How can an antibody grip a surface where acidic, basic and oily side chains lie close together? It must satisfy the charges and cover the nonpolar patches without burying polar groups unpartnered. Our target, a DNA-binding helix-turn-helix protein from Bifidobacterium vansinderenii, poses this problem.

Target sequence: MVRNEQLPPVSGTARAIATFIKADAEQKDVSIADLARALGKARSYASIRYNGLKTWSFDDVDSIAPILGYPDGMSLLRKADQSRLS

Starting antibody Fv: VH: QVQLQESGPGLVKPSETLSLTCTVSGYSITGKGMWNWIRQPFGKGLEWMGYIDSYGFTNFNPSLKNRVTISRDTSKNQFSLKLSSVTAADTAVYYCARFTRRTGMEYWGQGTTVTVSS VL: DIQMTQSPSSLSASVGDRVTITCRASQDIFDLLNWYQQKPGKAPKLLIYYASSLQSGVPSRFSGSGSGTDYTFTISSLQPEDIATYFCQQNYGDPLTFGGGTKLEIK

Predicted complex (target, then binder):
């Protein structure tokens, strides 16, 4: 497990996607624990991605899309891109 | 306290558009949560129709075949339903409700009956 | 779509009885399951959220349990005011879907 104080930086795209997921989850009352459960992962796995410290993989995005109201990860990413451009 | 109240015509002719408004008091519709329309034919189950979220994005039940539009007026703290090309099968009680993924639909309007008849 | 199969569709019990209603989801819904009570002419009222969490102001005789695809709603000691129709509802995936309902009557 990587400690937060020495994680390498994520790309601008990865940070934007994490920012959208966090904001979208907060407005829908989806917790980090809920995301972790949908992923089949530990809460810490979801937490570092949720906070933009590590990249959500495409498989991760596919796994969390339904709880956020999207049919698949591509739909989620499309909404993330739309929110960034407005 | 959060209150939701449906309003709109109780009688709609077949093939026309059903239009309802939900007025929200005690909470801003741009706050946390999704703002939903749910319907219930008499003596039958509940059907989720769709919601509008705090960003203004909408999601609809695909079973309604793109007949549903949900919009909002943030200055009046209202959100609205339009259901096009109605038939007798659309006769139901219509509810608005505030939804969150964790707690479900904690706040409901009282419901309004819409009858589709000639 | 996630289908919710609720059983039984109707139930008759005596005051003081333990009442059990079940819902089965067509896939894992990760405990994102709610229970509602609906009395005639009224909107549904949330009783249980997140499978087992009791909504504020709801009597402790109501409870929920289960995980994965199988969920149970229990009234530990039936009271006359509990006559209603009960619905489960999954809120993991859109479209949001409800169980068919259980009409509860007193013998």
């Amino acid at each position: 497990m990587v400690r937060n104080e020495q994680l390498p930086p994520v790309s601008g795209t990865a940070r934007a996607i994490a920012t959208f997921i966090k904001a979208d989850a907060e407005q829908k009352d989806v917790s980090i624990a809920d995301l972790a459960r949908a992923l089949g992962k530990a809460r810490s796995y979801a937490s570092i991605r949720y906070n933009g410290l590590k990249t959500w993989s495409f498989d991760d995005v596919d796994s969390i899309a339904p709880i956020l109201g999207y049919p698949d990860g591509m739909s989620l990413l499309r909404k993330a891109d739309q929110s960034r451009l407005s | 306290q959060v209150q939701l109240q449906e309003s709109g015509p109780g009688l709609v002719k077949p093939s026309e558009t059903l239009s309802l408004t939900c007025t929200v008091s005690g909470y801003s519709i741009t706050g946390k949560g999704m703002w939903n329309w749910i319907r219930q034919p008499f003596g039958k189950g509940l059907e989720w129709m769709g919601y509008i979220d705090s960003y203004g994005f909408t999601n609809f039940n695909p079973s309604l075949k793109n007949r549903v539009t949900i919009s909002r007026d943030t200055s009046k703290n209202q959100f609205s339903l339009k259901l096009s090309s109605v038939t007798a099968a659309d006769t139901a009680v219509y509810y608005c409700a505030r939804f969150t993924r964790r707690t479900g639909m904690e706040y409901w309007g009282q419901g309004t009956t819409v009858t589709v008849s000639s | 779509d996630i289908q919710m199969t609720q059983s039984p569709s109707s139930l008759s019990a005596s005051v003081g009885d333990r009442v059990t209603i079940t819902c089965r989801a067509s896939q894992d819904i990760f405990d994102l399951l709610n229970w509602y009570q609906q009395k005639p002419g009224k909107a549904p009222k949330l009783l249980i959220y997140y499978a087992s969490s009791l909504q504020s102001g709801v009597p402790s005789r109501f409870s929920g349990s289960g995980s994965g695809t199988d969920y149970t709603f229990t009234i530990s000691s039936l009271q006359p005011e509990d006559i209603a129709t009960y619905f489960c509802q999954q809120n993991y995936g859109d479209p949001l879907t409800f169980g068919g309902g259980t009409k509860l009557e007193i013998k």

All structures and binding effects here are computed, not measured, and may be mistaken. Antibody residues are marked VH or VL and numbered sequentially along each chain; unmarked residues are the target's. Each step modifies the current lead, the best design so far.

Step 1 combines VH Tyr51→Thr, Asp53→Gln, Arg101→Phe and Arg102→His. VH Tyr51 grazes Lys28, Leu68 and Gly69, and VH Asp53 hydrogen-bonds to Gln27. VH Arg101 lies against Lys28, Val30 and Ile67, while VH Arg102 bonds to Asp29, Ser31 and Asp34. Does binding get better or worse?

Prediction: Much worse, most likely. No reliable pose emerges. Removing two arginines beside an acidic patch may be costly, but the substitutions cannot be judged separately.

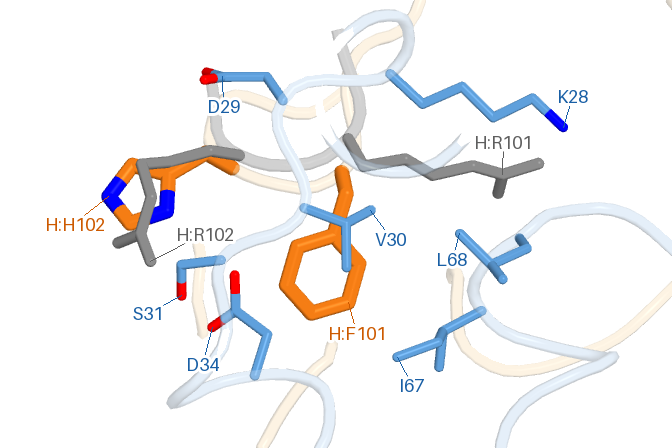
VH Arg101→Phe and Arg102→His near Lys28, Asp29, Asp34 and Ile67, with old side chains gray, new ones orange and target residues blue. Dashes in these pictures mark polar contacts in a single prediction; the discussion ignores those that don't recur across predictions.

Step 2 makes VH Arg102→Tyr alone. This CDR-H3 arginine rests on Asp29, hydrogen-bonds to Ser31 and forms a salt bridge with Asp34. Is the variant a stronger binder or a weaker one?

Prediction: A far weaker one, with no dependable pose. A neutral ring cannot replace the salt bridge, which suggests that the arginine anchors this loop.

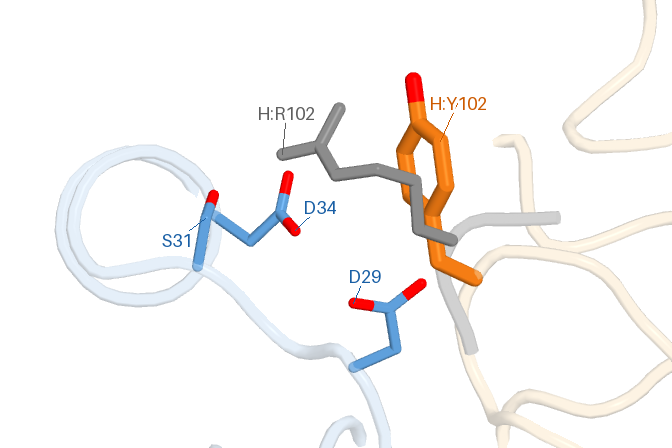
VH Arg102→Tyr with Asp29, Ser31 and Asp34.

Step 3 pairs VH Arg101→Ser with VL Phe30→Val. The arginine covers Val30 and Ile67, and the CDR-L1 phenylalanine leans on Arg37 and Ala38. Would this disrupt binding?

Prediction: Yes, severely. The antibody cannot be placed with confidence. Both side chains shrink, perhaps giving up too much nonpolar contact.

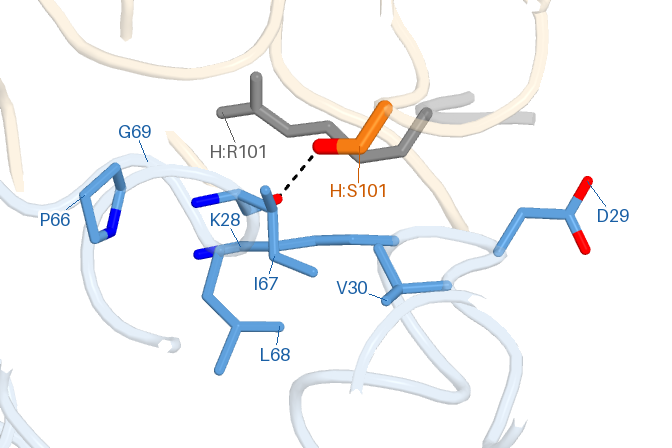
VH Arg101→Ser with Lys28, Val30 and Ile67.

Step 4 brings VH Tyr55→Thr, VL Phe30→Met and VL Leu32→Glu. The old residues touch Gln27, the Arg37 and Ala38 pair, and Ile67, respectively. Should we expect improvement?

Prediction: No, expect a steep decline. The pose is again uncertain. A carboxylate beside oily Ile67 and acidic Asp34 is a plausible, though unproven, cause.

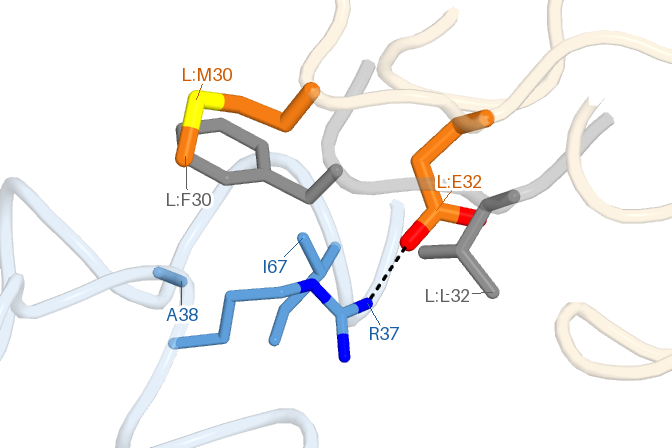
VL Phe30→Met and Leu32→Glu with Arg37, Ala38 and Ile67.

Step 5 tries VL Leu32→Phe and Gly93→Arg. The leucine contacts Ile67, and the CDR-L3 glycine only brushes Pro66. How would you describe the impact?

Prediction: Positive, most likely, and this becomes the current lead. VL Phe32 spans Ile67 and Asp34, while VL Arg93 lies on Pro66 and hydrogen-bonds to the Pro71 backbone. VL Asp31 also gains a salt bridge with Arg37. The larger side chains probably extend the interface enough to offset some lost VH contacts with Gln27 and Lys28.

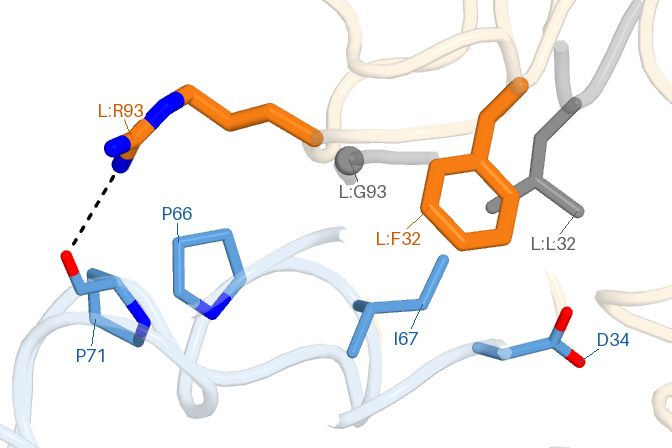
VL Leu32→Phe and Gly93→Arg with Asp34, Pro66, Ile67 and Pro71.

Step 6 is VL Phe30→Leu alone, where the ring now touches just Arg37. Good or bad for binding?

Prediction: Good, and the leucine is carried forward. It reaches both Arg37 and Ala38, so its branched shape seems to fit this helix face better than a flat ring.

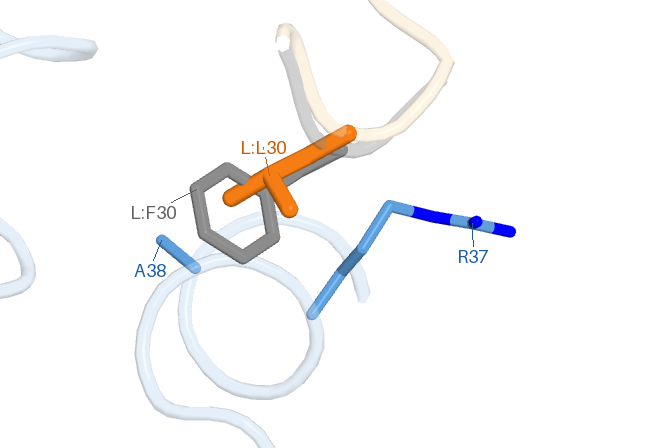
VL Phe30→Leu with Arg37 and Ala38.

Step 7 combines VH Ser54→Ala, Tyr55→Leu and Arg101→Val with VL Asp94→Asn. The serine hydrogen-bonds to Gln27, the tyrosine rests on Asp24, and the aspartate skims Gly69. The arginine covers Val30 and Ile67 and bonds to the backbones of Lys28 and Ile67. Does binding get better or worse?

Prediction: Better, most likely, so all four stay. VH Ala54 bonds to Gln27 through its backbone, VH Leu55 settles against Gln27, and VL Asn94 still skims Gly69. VH Val101 drops the hydrogen bonds but keeps Val30 and Ile67, suggesting that nonpolar contact matters more than charge here. Credit cannot be divided among the four.

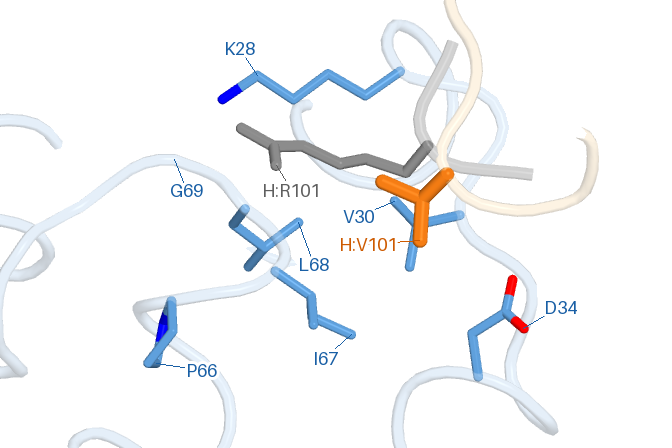
VH Arg101→Val with Lys28, Val30 and Ile67.

Step 8 introduces VH Phe57→Ile, VH Thr103→Arg and VL Asn91→Gly. The CDR-H2 phenylalanine touches Lys79, the threonine has no lasting contact, and the asparagine grazes Ile67. Is this a stronger binder or a weaker one?

Prediction: A stronger one, and the new current lead. VH Ile57 reaches Phe20 as well as Lys79, VH Arg103 brushes Asp29, and VL Gly91 makes no steady contact. Salt bridges form from VH Lys32 to Asp29 and VH Asp53 to Lys28, and VH Val101 bonds to the Lys28 backbone. These gains may outweigh the lost links from VH Arg102 to Asp29 and VL Arg93 to Pro71.

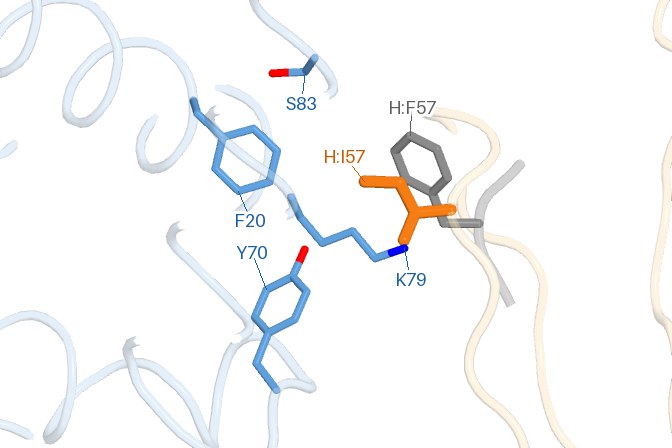
VH Phe57→Ile with Phe20, Tyr70 and Lys79.

Step 9 tests VH Arg102→Tyr with VL Phe32→Arg and Asn94→Thr. The arginine pairs with Asp34, the phenylalanine spans Asp34 and Ile67, and the asparagine now bonds to the Gly69 backbone. Would this disrupt binding?

Prediction: Yes, binding weakens. VH Tyr102 rests on Asp29 without a salt bridge, and VL Thr94 keeps the Gly69 bond. VL Arg32 takes over Asp34 but leaves Ile67 and approaches the like-charged Arg37, so relocating the charge appears to be a poor trade.

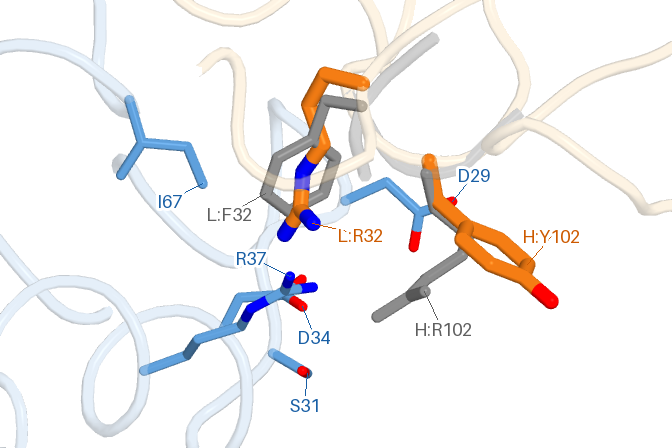
VL Phe32→Arg and VH Arg102→Tyr with Asp29, Asp34, Arg37 and Ile67.

Step 10 makes VH Lys32→Met, VH Asp53→Ser and VL Tyr92→His. The lysine pairs with Asp29, the aspartate pairs with Lys28 despite lying near Asp24, and the tyrosine covers Ile67. Should we expect improvement?

Prediction: No, expect a decline. VH Met32 touches Gln27 and Asp29, and VH Ser53 bonds to Gln27, but both salt bridges vanish. VL His92 merely brushes Pro66 and Ile67. These losses probably outweigh any relief of repulsion from Asp24.

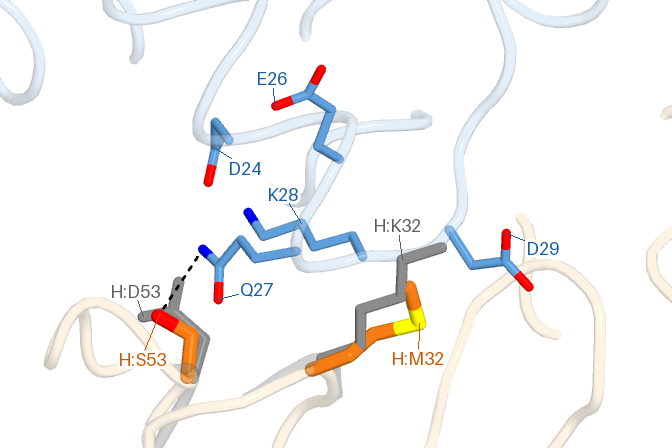
VH Lys32→Met and Asp53→Ser with Asp24, Gln27, Lys28 and Asp29.

Step 11 pairs VH Tyr51→Phe with Asp53→Asn. The tyrosine lightly touches Lys28, Leu68 and Gly69, while the aspartate holds Gln27 and Lys28. How would you describe the impact?

Prediction: Strongly negative, most likely. VH Phe51 loses steady contact, VH Asn53 only grazes its neighbors, and VH Ala54 releases Gln27. Removing a hydroxyl and a charge appears to loosen CDR-H2's hold.

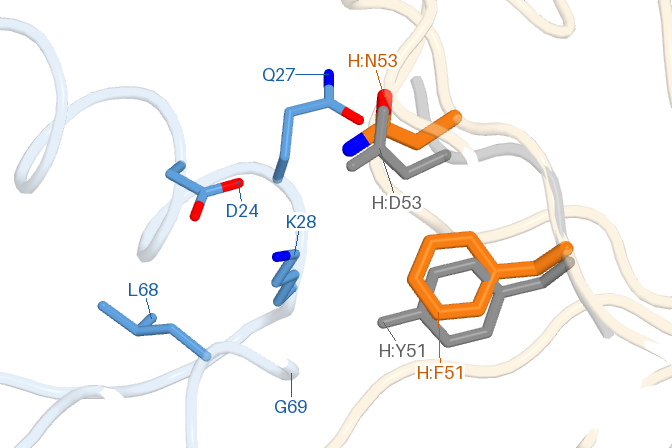
VH Asp53→Asn and Tyr51→Phe with Asp24, Gln27, Lys28 and Gly69.

Step 12 combines VH Tyr51→Phe, VH Val101→Pro and VL Tyr92→Phe. VH Tyr51 skims Lys28, Leu68 and Gly69. The other two contact Ile67, and the valine also touches Val30 and bonds to the Lys28 backbone. Good or bad for binding?

Prediction: Very bad. VH Phe51 brushes only Gly69. The Val30 and Ile67 contacts survive, but proline, which has no amide hydrogen, loses the Lys28 bond. The lead from step 7 managed without that bond, so contacts do not fully explain the drop.

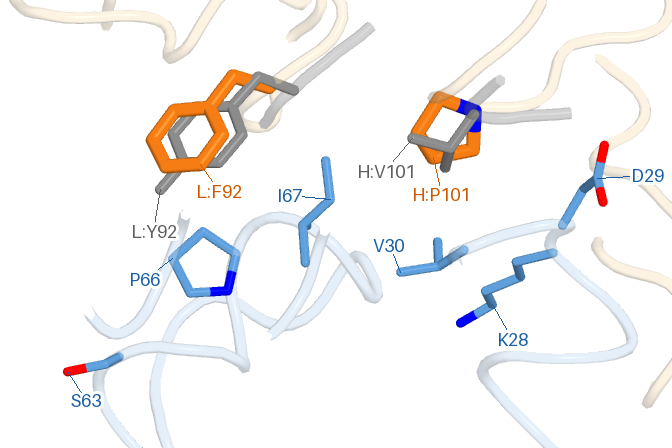
VH Val101→Pro and VL Tyr92→Phe with Lys28, Val30 and Ile67.

Step 13 tries VH Gly33→Ala, VH Tyr51→Ala and VL Phe32→Asn. The CDR-H1 glycine bonds to the Gln27 backbone, the tyrosine grazes Lys28, Leu68 and Gly69, and the phenylalanine covers Asp34 and Ile67. Does binding get better or worse?

Prediction: Much worse, most likely, with no trustworthy pose. The added methyl may crowd a close backbone approach, and removing two rings may leave gaps.

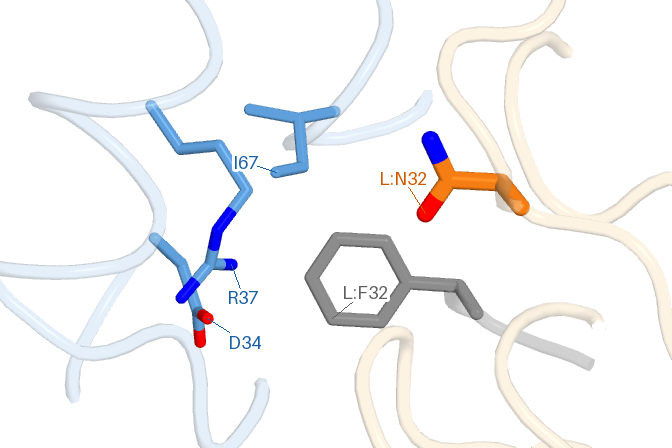
VL Phe32→Asn with Asp34, Arg37 and Ile67.

Step 14 brings VH Glu106→Gln, VL Phe32→Tyr and VL Arg93→Gly. The glutamate has no regular target contact, the phenylalanine lies on Asp34 and Ile67, and the arginine on Pro66. Is this a stronger binder or a weaker one?

Prediction: A weaker one. VL Tyr32 keeps its contacts and adds a hydrogen bond to Asp34, but VL Gly93 scarcely reaches Pro66. VH Gln106 stays clear of the target. Losing the arginine may cost more than the new bond returns.

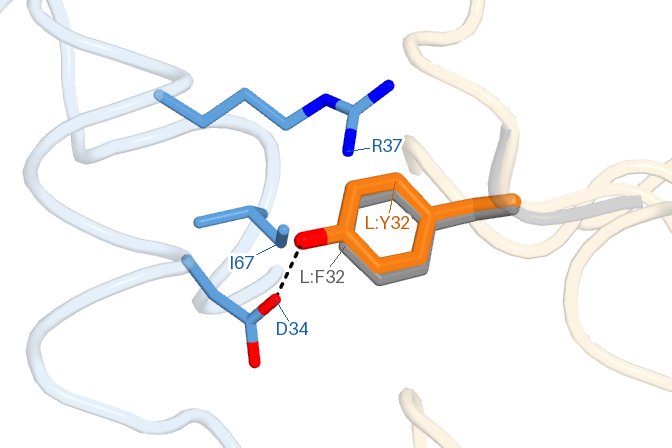
VL Phe32→Tyr with Asp34, Arg37 and Ile67.

Step 15 makes VH Met34→Val, Tyr51→Ile, Ala54→Thr and Arg102→Lys. The methionine presses on Lys28, which the tyrosine grazes. The alanine holds Gln27, and the arginine rests on Asp29 while pairing with Asp34. Would this disrupt binding?

Prediction: Yes, severely. VH Thr54 still bonds to Gln27, but VH Val34 barely meets Lys28, VH Ile51 loses touch, and VH Lys102 only brushes Asp34. VH Lys32 and VH Asp53 also release Asp29 and Gln27. Lysine may lack the reach and hydrogen-bonding geometry needed here, though its effect is not isolated.

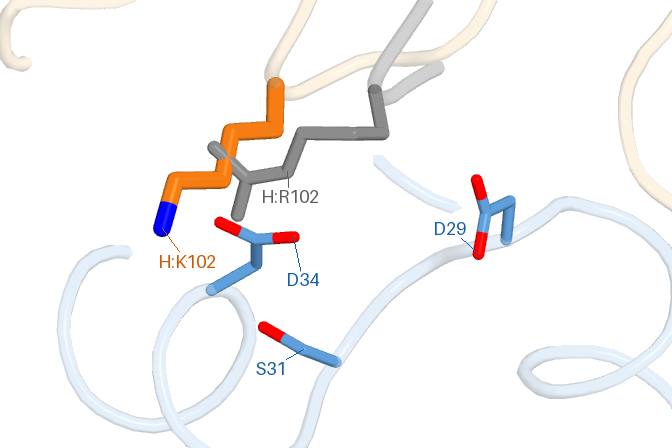
VH Arg102→Lys with Asp29, Ser31 and Asp34.

The best design is the lead from step 8, which accumulates the substitutions of steps 5 through 8. It has a confidently modelled interface and is predicted to bind far better than the start.

Final sequence: VH: QVQLQESGPGLVKPSETLSLTCTVSGYSITGKGMWNWIRQPFGKGLEWMGYIDALGITNFNPSLKNRVTISRDTSKNQFSLKLSSVTAADTAVYYCARFTVRRGMEYWGQGTTVTVSS VL: DIQMTQSPSSLSASVGDRVTITCRASQDILDFLNWYQQKPGKAPKLLIYYASSLQSGVPSRFSGSGSGTDYTFTISSLQPEDIATYFCQQGYRNPLTFGGGTKLEIK

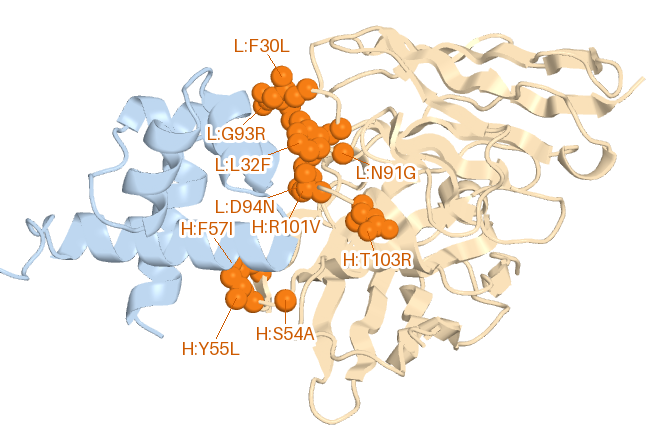
The final complex, with the target pale blue, the antibody pale orange and side chains that differ from the start as orange spheres.

What does this target want? The predictions favor matched charges along its polar stretch: VH Arg102 for Asp34, VH Lys32 for Asp29 and VH Asp53 for Lys28, with VH Gly33 and Ala54 holding Gln27 through their backbones. Nearby, they favor nonpolar cover: VH Val101, VL Phe32 and VL Tyr92 around Ile67, VL Leu30 on Arg37 and Ala38, and VH Ile57 on Phe20. VL Arg93 and Asn94 extend the interface to Pro66 and Gly69.

They disfavor replacing VH Arg102, neutralizing VH Asp53, or putting a charged or small polar side chain at VL position 32. VH Tyr51 also seems worth keeping despite its faint contacts, since every variant lacking it fares far worse. Only VH Arg102→Tyr and VL Phe30→Leu are tested alone, so the other preferences are inferred from combinations.